Side-chain preferences of a nanobody directed at a Pam3 gp18-like protein

The target is a cyanophage baseplate Pam3 plug gp18 domain-containing protein from Pseudomonadota, and the sequence used may be a single domain of it. The site combines a surface of β-strands with the neighbouring loops.

Target sequence: MATYEIPLSPSNQRFKVTLNGIAYQLSLVWRNSSIGGWYLDIAQPDGTPLVTGIPLTLGTSIIEQYQHKIPGQLFVITRDGQNPTFDGLGTTTKLYWVDP

Starting nanobody (VHH): QVQLQESGGGLVQPGGSLRLSCAASGFTIENAMTSWVRQAPGEGREWVSVISARGVFIYYVDSVKGRFTIARDNVKNTLYLLMDSLKSDDTAVYYCAKVDQRGGGKPYTYWGQGTQVTVSS

The two are predicted to dock like this:
């Protein structure tokens, strides 16, 4: 069982990553709602959606309900326990993968 | 109702050790995400260490890796932070916290009262 940080930067981004031997495309987008927040989409490498619109929030795995599509766990850590800031992605807000 | 009570803080010299304890009530600690958070004077809060439900994920901030250990005793319903090789930069009030996932738009965090750790010669 292995734990990895997924490196991020404070920008809207899309990139491919291999997690537990399975390739995915991850997209992070900041939404300028009244509370604001970073959102994650997870897709197959060709862009076929698996799960969309996942808010990055501190708590249990943000993909806990999607184990049949994405075997593994994703945890968000924030410096102050609050919603992520735009500029904090990759520094004060970090994303960790845990193999099944 | 959720309650968290920290203890074990104190004054230590650099290089010293402390064990912080957090007695939890109102929830089963094994089934929760719990953490240690510290706040030095004039600074924001810093999440020092996190342990997920059932211990699947354990996190440490880079500045304490290899020196601090988060642990829990599920029988006593108690969270611990074992701190070794303490440095002056570790001086802070340390809080035990329980994080609820997935509030409607905001996570809820329950806080204890805090325990002071002071590292000075």
């Amino acid at each position: 069982m292995a734990t990895y940080e997924i490196p991020l930067s404070p920008s809207n981004q899309r990139f491919k990553v291999t997690l537990n031997g399975i390739a995915y495309q991850l997209s992070l987008v900041w939404r300028n709602s009244s509370i604001g927040g970073w959102y994650l989409d997870i897709a197959q490498p060709d862009g076929t959606p698996l799960v969309t619109g996942i808010p990055l929030t501190l708590g249990t795995s943000i993909i806990e309900q999607y184990q049949h599509k994405i075997p593994g766990q994703l945890f968000v850590i924030t410096r102050d326990g609050q919603n992520p800031t735009f500029d904090g992605l990759g520094t004060t807000t970090k994303l960790y993968w845990v193999d099944p | 109702q959720v309650q968290l009570q920290e203890s074990g803080g104190g004054l230590v010299q650099p290089g010293g050790s402390l064990r912080l304890s957090c007695a939890a009530s109102g929830f089963t600690i094994e089934n929760a995400m719990t953490s240690w958070v510290r706040q030095a004077p004039g600074e924001g809060r810093e999440w020092v260490s996190v342990i997920s439900a059932r211990g699947v994920f354990i996190y440490y901030v880079d500045s304490v890796k290899g020196r601090f250990t988060i642990a829990r005793d599920n029988v006593k319903n108690t969270l611990y932070l074992l701190m070794d090789s303490l440095k002056s930069d570790d001086t802070a009030v340390y809080y035990c916290a329980k994080v609820d996932q997935r509030g409607g738009g905001k996570p809820y965090t329950y806080w204890g009262q805090g325990t002071q750790v002071t590292v000075s010669s």

Residues are numbered sequentially along each chain, not by an antibody convention. At the start, the binder's CDR2 lies against the strands around target F75, I77 and Y96, CDR1 reaches target G59 and F75, and CDR3 and part of the framework meet the region around target L58 and D80. All structures and binding effects here are computed estimates that only experiments could confirm. Each round makes one change to the working design, the best variant so far, and is judged against it.

1. The first round changes F to V at position 57 in CDR2, where the phenylalanine rests on target T3, F75, I77, Y96 and V98. The change is expected to hurt and is not kept. The model cannot place the variant reliably, perhaps because valine is too short to cover this largely hydrophobic patch.

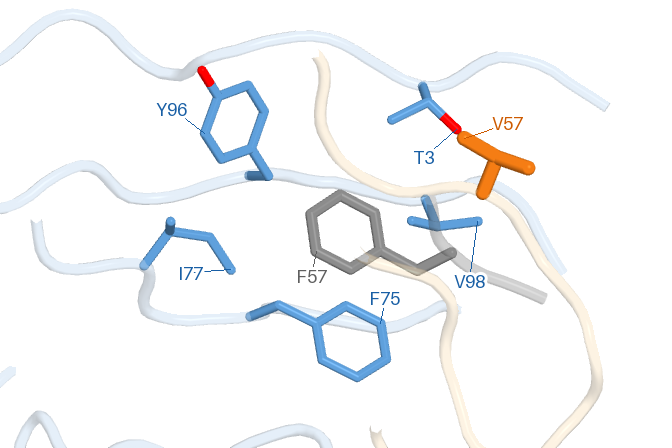
F to V at position 57 beside target T3, F75, I77, Y96 and V98, with the old side chain gray, the new one orange and target residues blue. These views use one predicted model apiece and draw its polar contacts as dashes; only those that persist from model to model count as bonds in the text.

2. In CDR1, M to Y at position 33 replaces a methionine that touches target G59 and F75. This is predicted to boost binding, and Y33 enters the working design. The tyrosine keeps those neighbours and also reaches target T60. Glycine leaves its backbone exposed, and a flat ring plausibly covers that surface better than a flexible chain does.

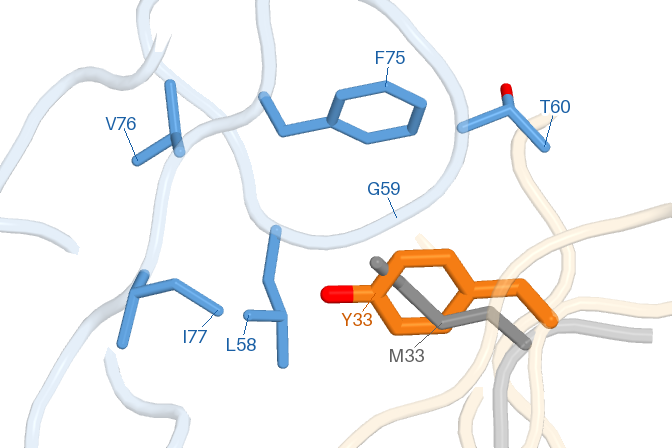
M to Y at position 33, with target L58, G59, T60, F75, V76 and I77.

3. Y to K at position 59 alters a CDR2 residue that lies against target I77 and Y96. The variant is far less likely to bind, by the model, so the tyrosine stays. No dependable binding arrangement emerges. Lysine probably lacks the broad face needed to cover these side chains, and it brings a charge to a mostly nonpolar surface.

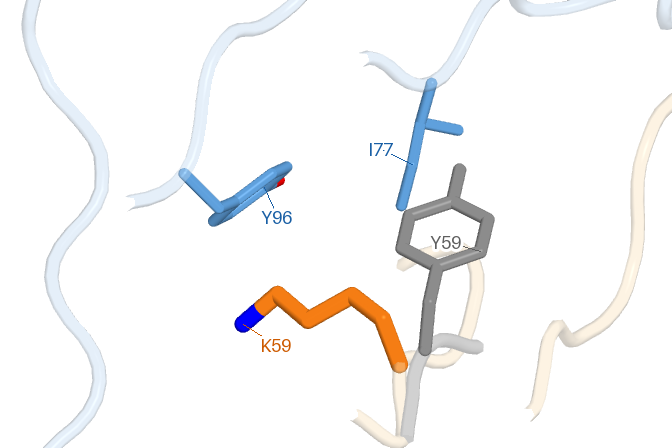
Y to K at position 59, with target I77 and Y96.

4. F to I at position 57 exchanges the ring spanning target T3, F75, I77, Y96 and V98 for a branched aliphatic group. It is predicted to be very harmful and is set aside. The binder's placement becomes uncertain, which suggests that hydrophobicity alone cannot stand in for the shape of phenylalanine.

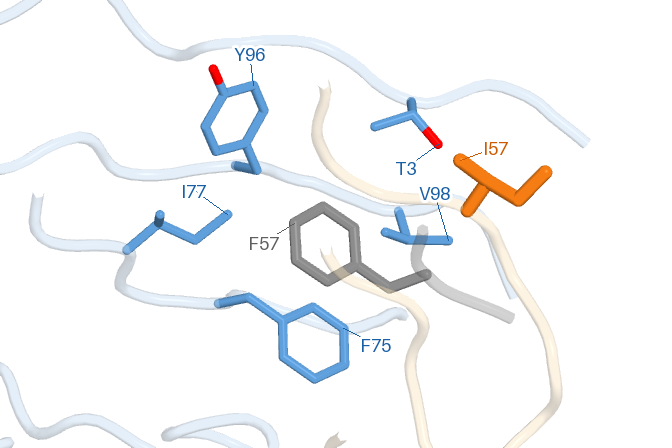
F to I at position 57, with target T3, F75, I77, Y96 and V98.

5. In CDR3, T to Y at position 109 replaces a threonine with no consistent target contact. The change is expected to help and is carried forward. Y109 lies against target G81 and hydrogen-bonds to its backbone, so longer reach is the likely benefit. The surroundings also adjust: binder P107 takes over contact with target L58 from binder W47 and V99, and W47 loses its backbone hydrogen bond to target R79.

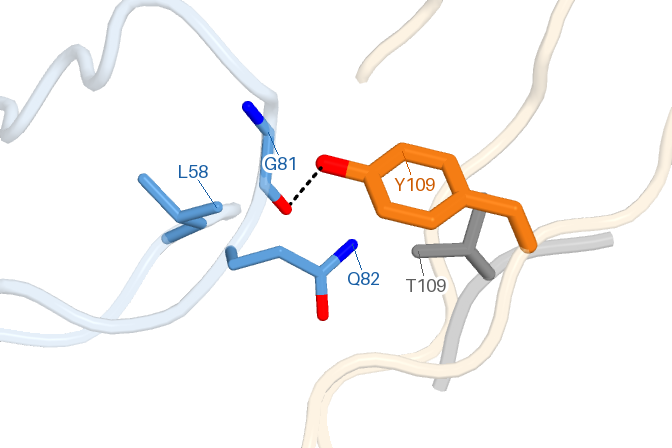
T to Y at position 109, with target L58, G81 and Q82.

6. Y to M at position 33 restores the starting residue where the tyrosine now touches target G59 and F75. This is predicted to diminish binding, and Y33 is retained. Methionine contacts target G59, T60 and F75. Binder W47 regains target L58 and the bond to R79, binder D62 forms a salt bridge with target K94, and binder P107 leaves L58. These contacts do not explain the decline, although it agrees with round 2 in favouring a ring.

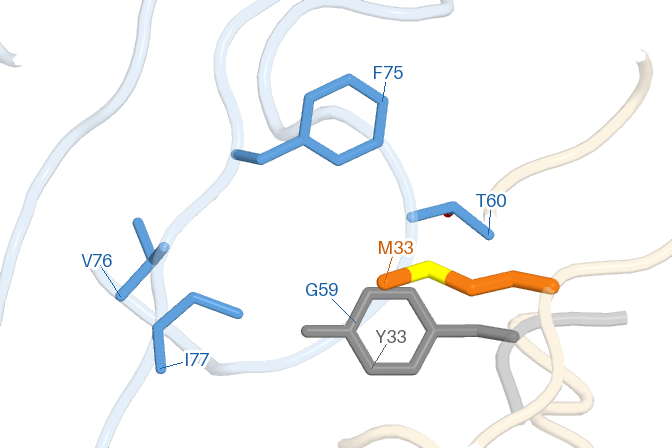
Y to M at position 33, with target G59, T60, F75, V76 and I77.

7. P to Y at position 107 replaces a CDR3 proline that sits against target L58 and Q82. The change is expected to hurt greatly and is dropped. The model finds no convincing complex. Proline restricts the backbone and may hold this loop in shape, or tyrosine may simply be too large for the space.

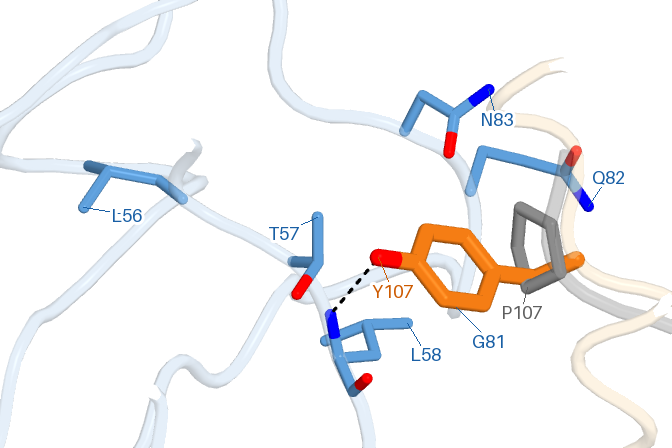
P to Y at position 107, with target L56, T57, L58, G81, Q82 and N83.

8. Y to T at position 33 puts a small polar residue in place of the ring on target G59 and F75. The variant is much less likely to bind, by the model, and is discarded. Threonine only grazes target G59 and T60 and seems too short to reach F75. Binder W47 picks up target L58, binder V99 meets G59, and binder P107 shifts from target L58 to T57, apparently without making up the loss.

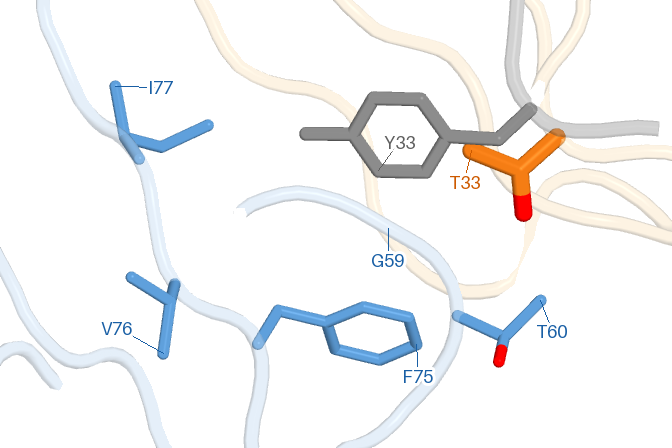
Y to T at position 33, with target G59, T60, F75, V76 and I77.

9. Y to N at position 59 substitutes a short amide for the ring against target I77 and Y96. It is predicted to diminish binding sharply, and the working design stands. The variant has no reliable placement. Since asparagine is neutral, loss of the ring is a more plausible common cause for this result and that of round 3 than charge.

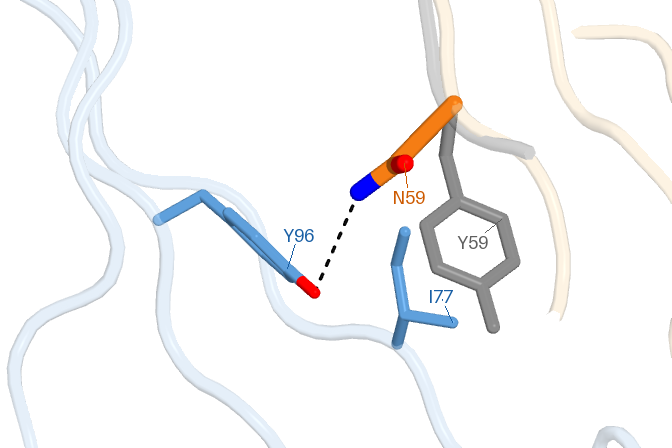
Y to N at position 59, with target I77 and Y96.

10. Y to V at position 59 offers the tyrosine's partners, target I77 and Y96, a small hydrophobic group. This is predicted to be strongly harmful and is not adopted. The model again fails to settle on a complex. Nonpolar character appears insufficient without the reach and flat surface of tyrosine.

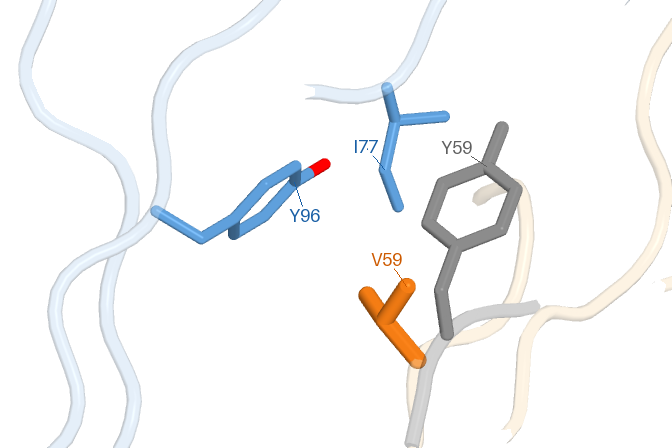
Y to V at position 59, with target I77 and Y96.

11. Y to F at position 33 removes the hydroxyl from the ring touching target G59 and F75. The change is predicted to be harmless but brings no clear gain, so Y33 remains. Phenylalanine contacts target G59, T60 and F75, and binder W47, D62 and P107 shift as in round 6. The ring therefore seems to matter more than the hydroxyl, especially as methionine fares worse with the same partners.

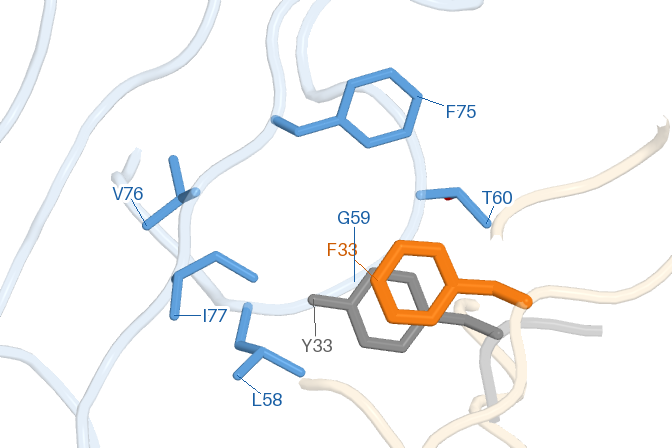
Y to F at position 33, with target L58, G59, T60, F75, V76 and I77.

12. In CDR2, S to H at position 52 enlarges a residue that abuts target F75. This is expected to hurt severely, and the serine is kept. Histidine still touches F75, so the contacts alone give no explanation. One possibility is that its ring crowds a space suited to a small side chain.

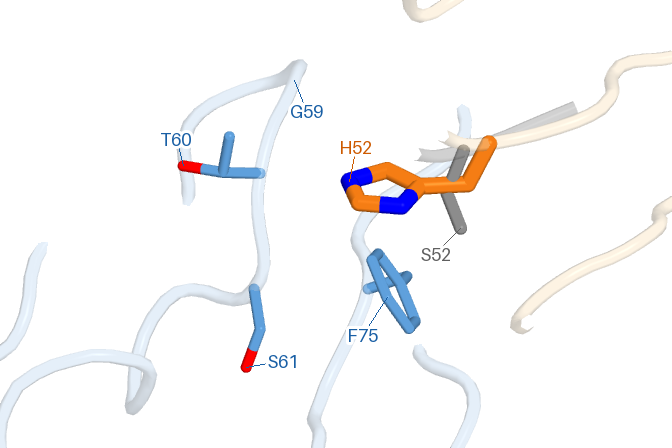
S to H at position 52, with target G59, T60, S61 and F75.

13. F to V at position 57 recurs, now alongside binder Y33 and Y109, again removing the ring from target T3, F75, I77, Y96 and V98. By the model, the variant is far less likely to bind, and F57 stays. No trustworthy arrangement results, suggesting that the gains elsewhere cannot replace this contact with the strands.

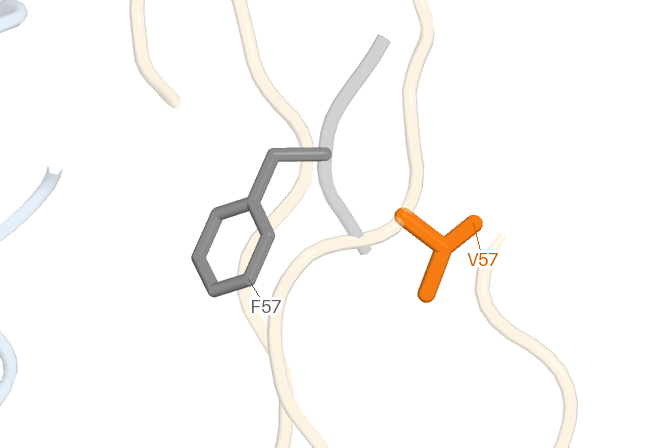
F to V at position 57, with the old binder laid onto the new pose and no target residue drawn.

14. Y to Q at position 33 trades the ring on target G59 and F75 for a flexible amide. It is predicted to diminish binding greatly and is rejected. Glutamine touches G59 and hydrogen-bonds to its backbone but loses F75. Such a bond must compete with water and probably does not repay the lost aromatic packing.

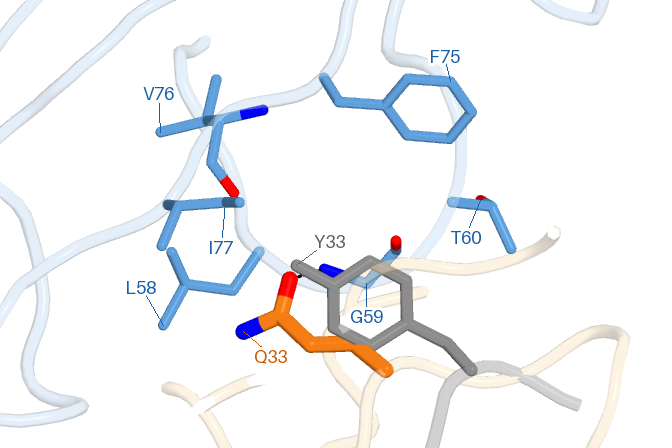
Y to Q at position 33, with target L58, G59, T60, F75, V76 and I77.

15. F to Y at position 57 adds a hydroxyl to the ring seated among target T3, F75, I77, Y96 and V98. The change is predicted to be highly harmful and is not retained. The binder can no longer be positioned with confidence. A snug, mostly nonpolar site may have neither room nor a hydrogen-bond partner for the hydroxyl.

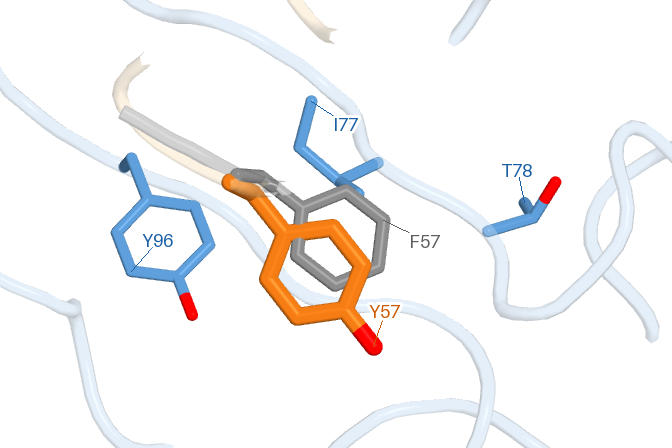
F to Y at position 57, with the old binder laid onto the new pose beside target I77, T78 and Y96.

16. In CDR3, V to K at position 99 replaces a valine that only brushes target G59. This is predicted to boost binding, and K99 joins the working design. Lysine lies against target L58 and G59, while binder W47 recovers its backbone bond to target R79 and binder D62 pairs with target K94. K99 itself shows no salt bridge to the target, so the benefit may come from its long aliphatic stem and the accompanying adjustments.

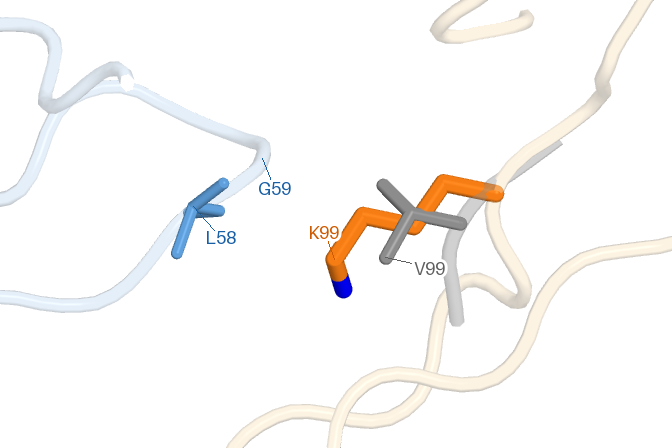
V to K at position 99, with target L58 and G59.

The best design overall carries M to Y at position 33, V to K at position 99 and T to Y at position 109. By the model, it is far more likely to bind than the start, and its interface is predicted with confidence.

Final sequence: QVQLQESGGGLVQPGGSLRLSCAASGFTIENAYTSWVRQAPGEGREWVSVISARGVFIYYVDSVKGRFTIARDNVKNTLYLLMDSLKSDDTAVYYCAKKDQRGGGKPYYYWGQGTQVTVSS

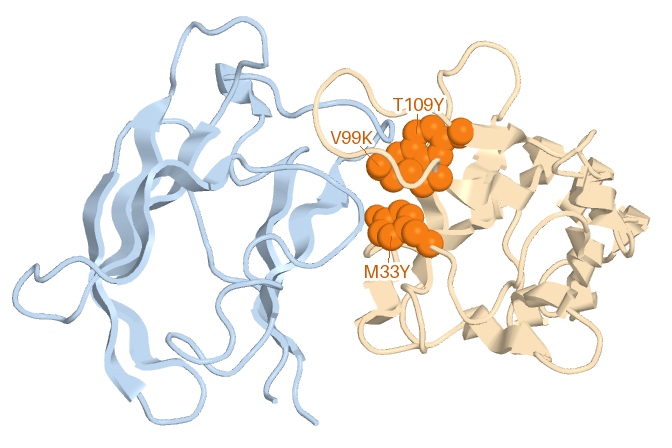
The whole final complex, with the target pale blue, the binder pale orange and the side chains that differ from the start as orange spheres.

The predictions favour a binder that covers the target's strands with closely fitted aromatic rings. Binder position 57 calls for phenylalanine over target T3, F75, I77, Y96 and V98, and valine, isoleucine and even tyrosine are best avoided. Binder position 59 prefers tyrosine against target I77 and Y96 to lysine, asparagine or valine. At binder position 33, either tyrosine or phenylalanine suits the surface at target G59, whereas methionine is poorer and threonine and glutamine are much poorer.

Along the target's loops, the predictions favour reach, with binder Y109 bonding to the backbone of target G81 and binder K99 lying against target L58 and G59. The binder's framework adds a backbone bond from W47 to target R79 and a salt bridge from D62 to target K94. Added bulk is not favoured everywhere, however: the binder is expected to do far better with serine than histidine at position 52, and with proline than tyrosine at position 107.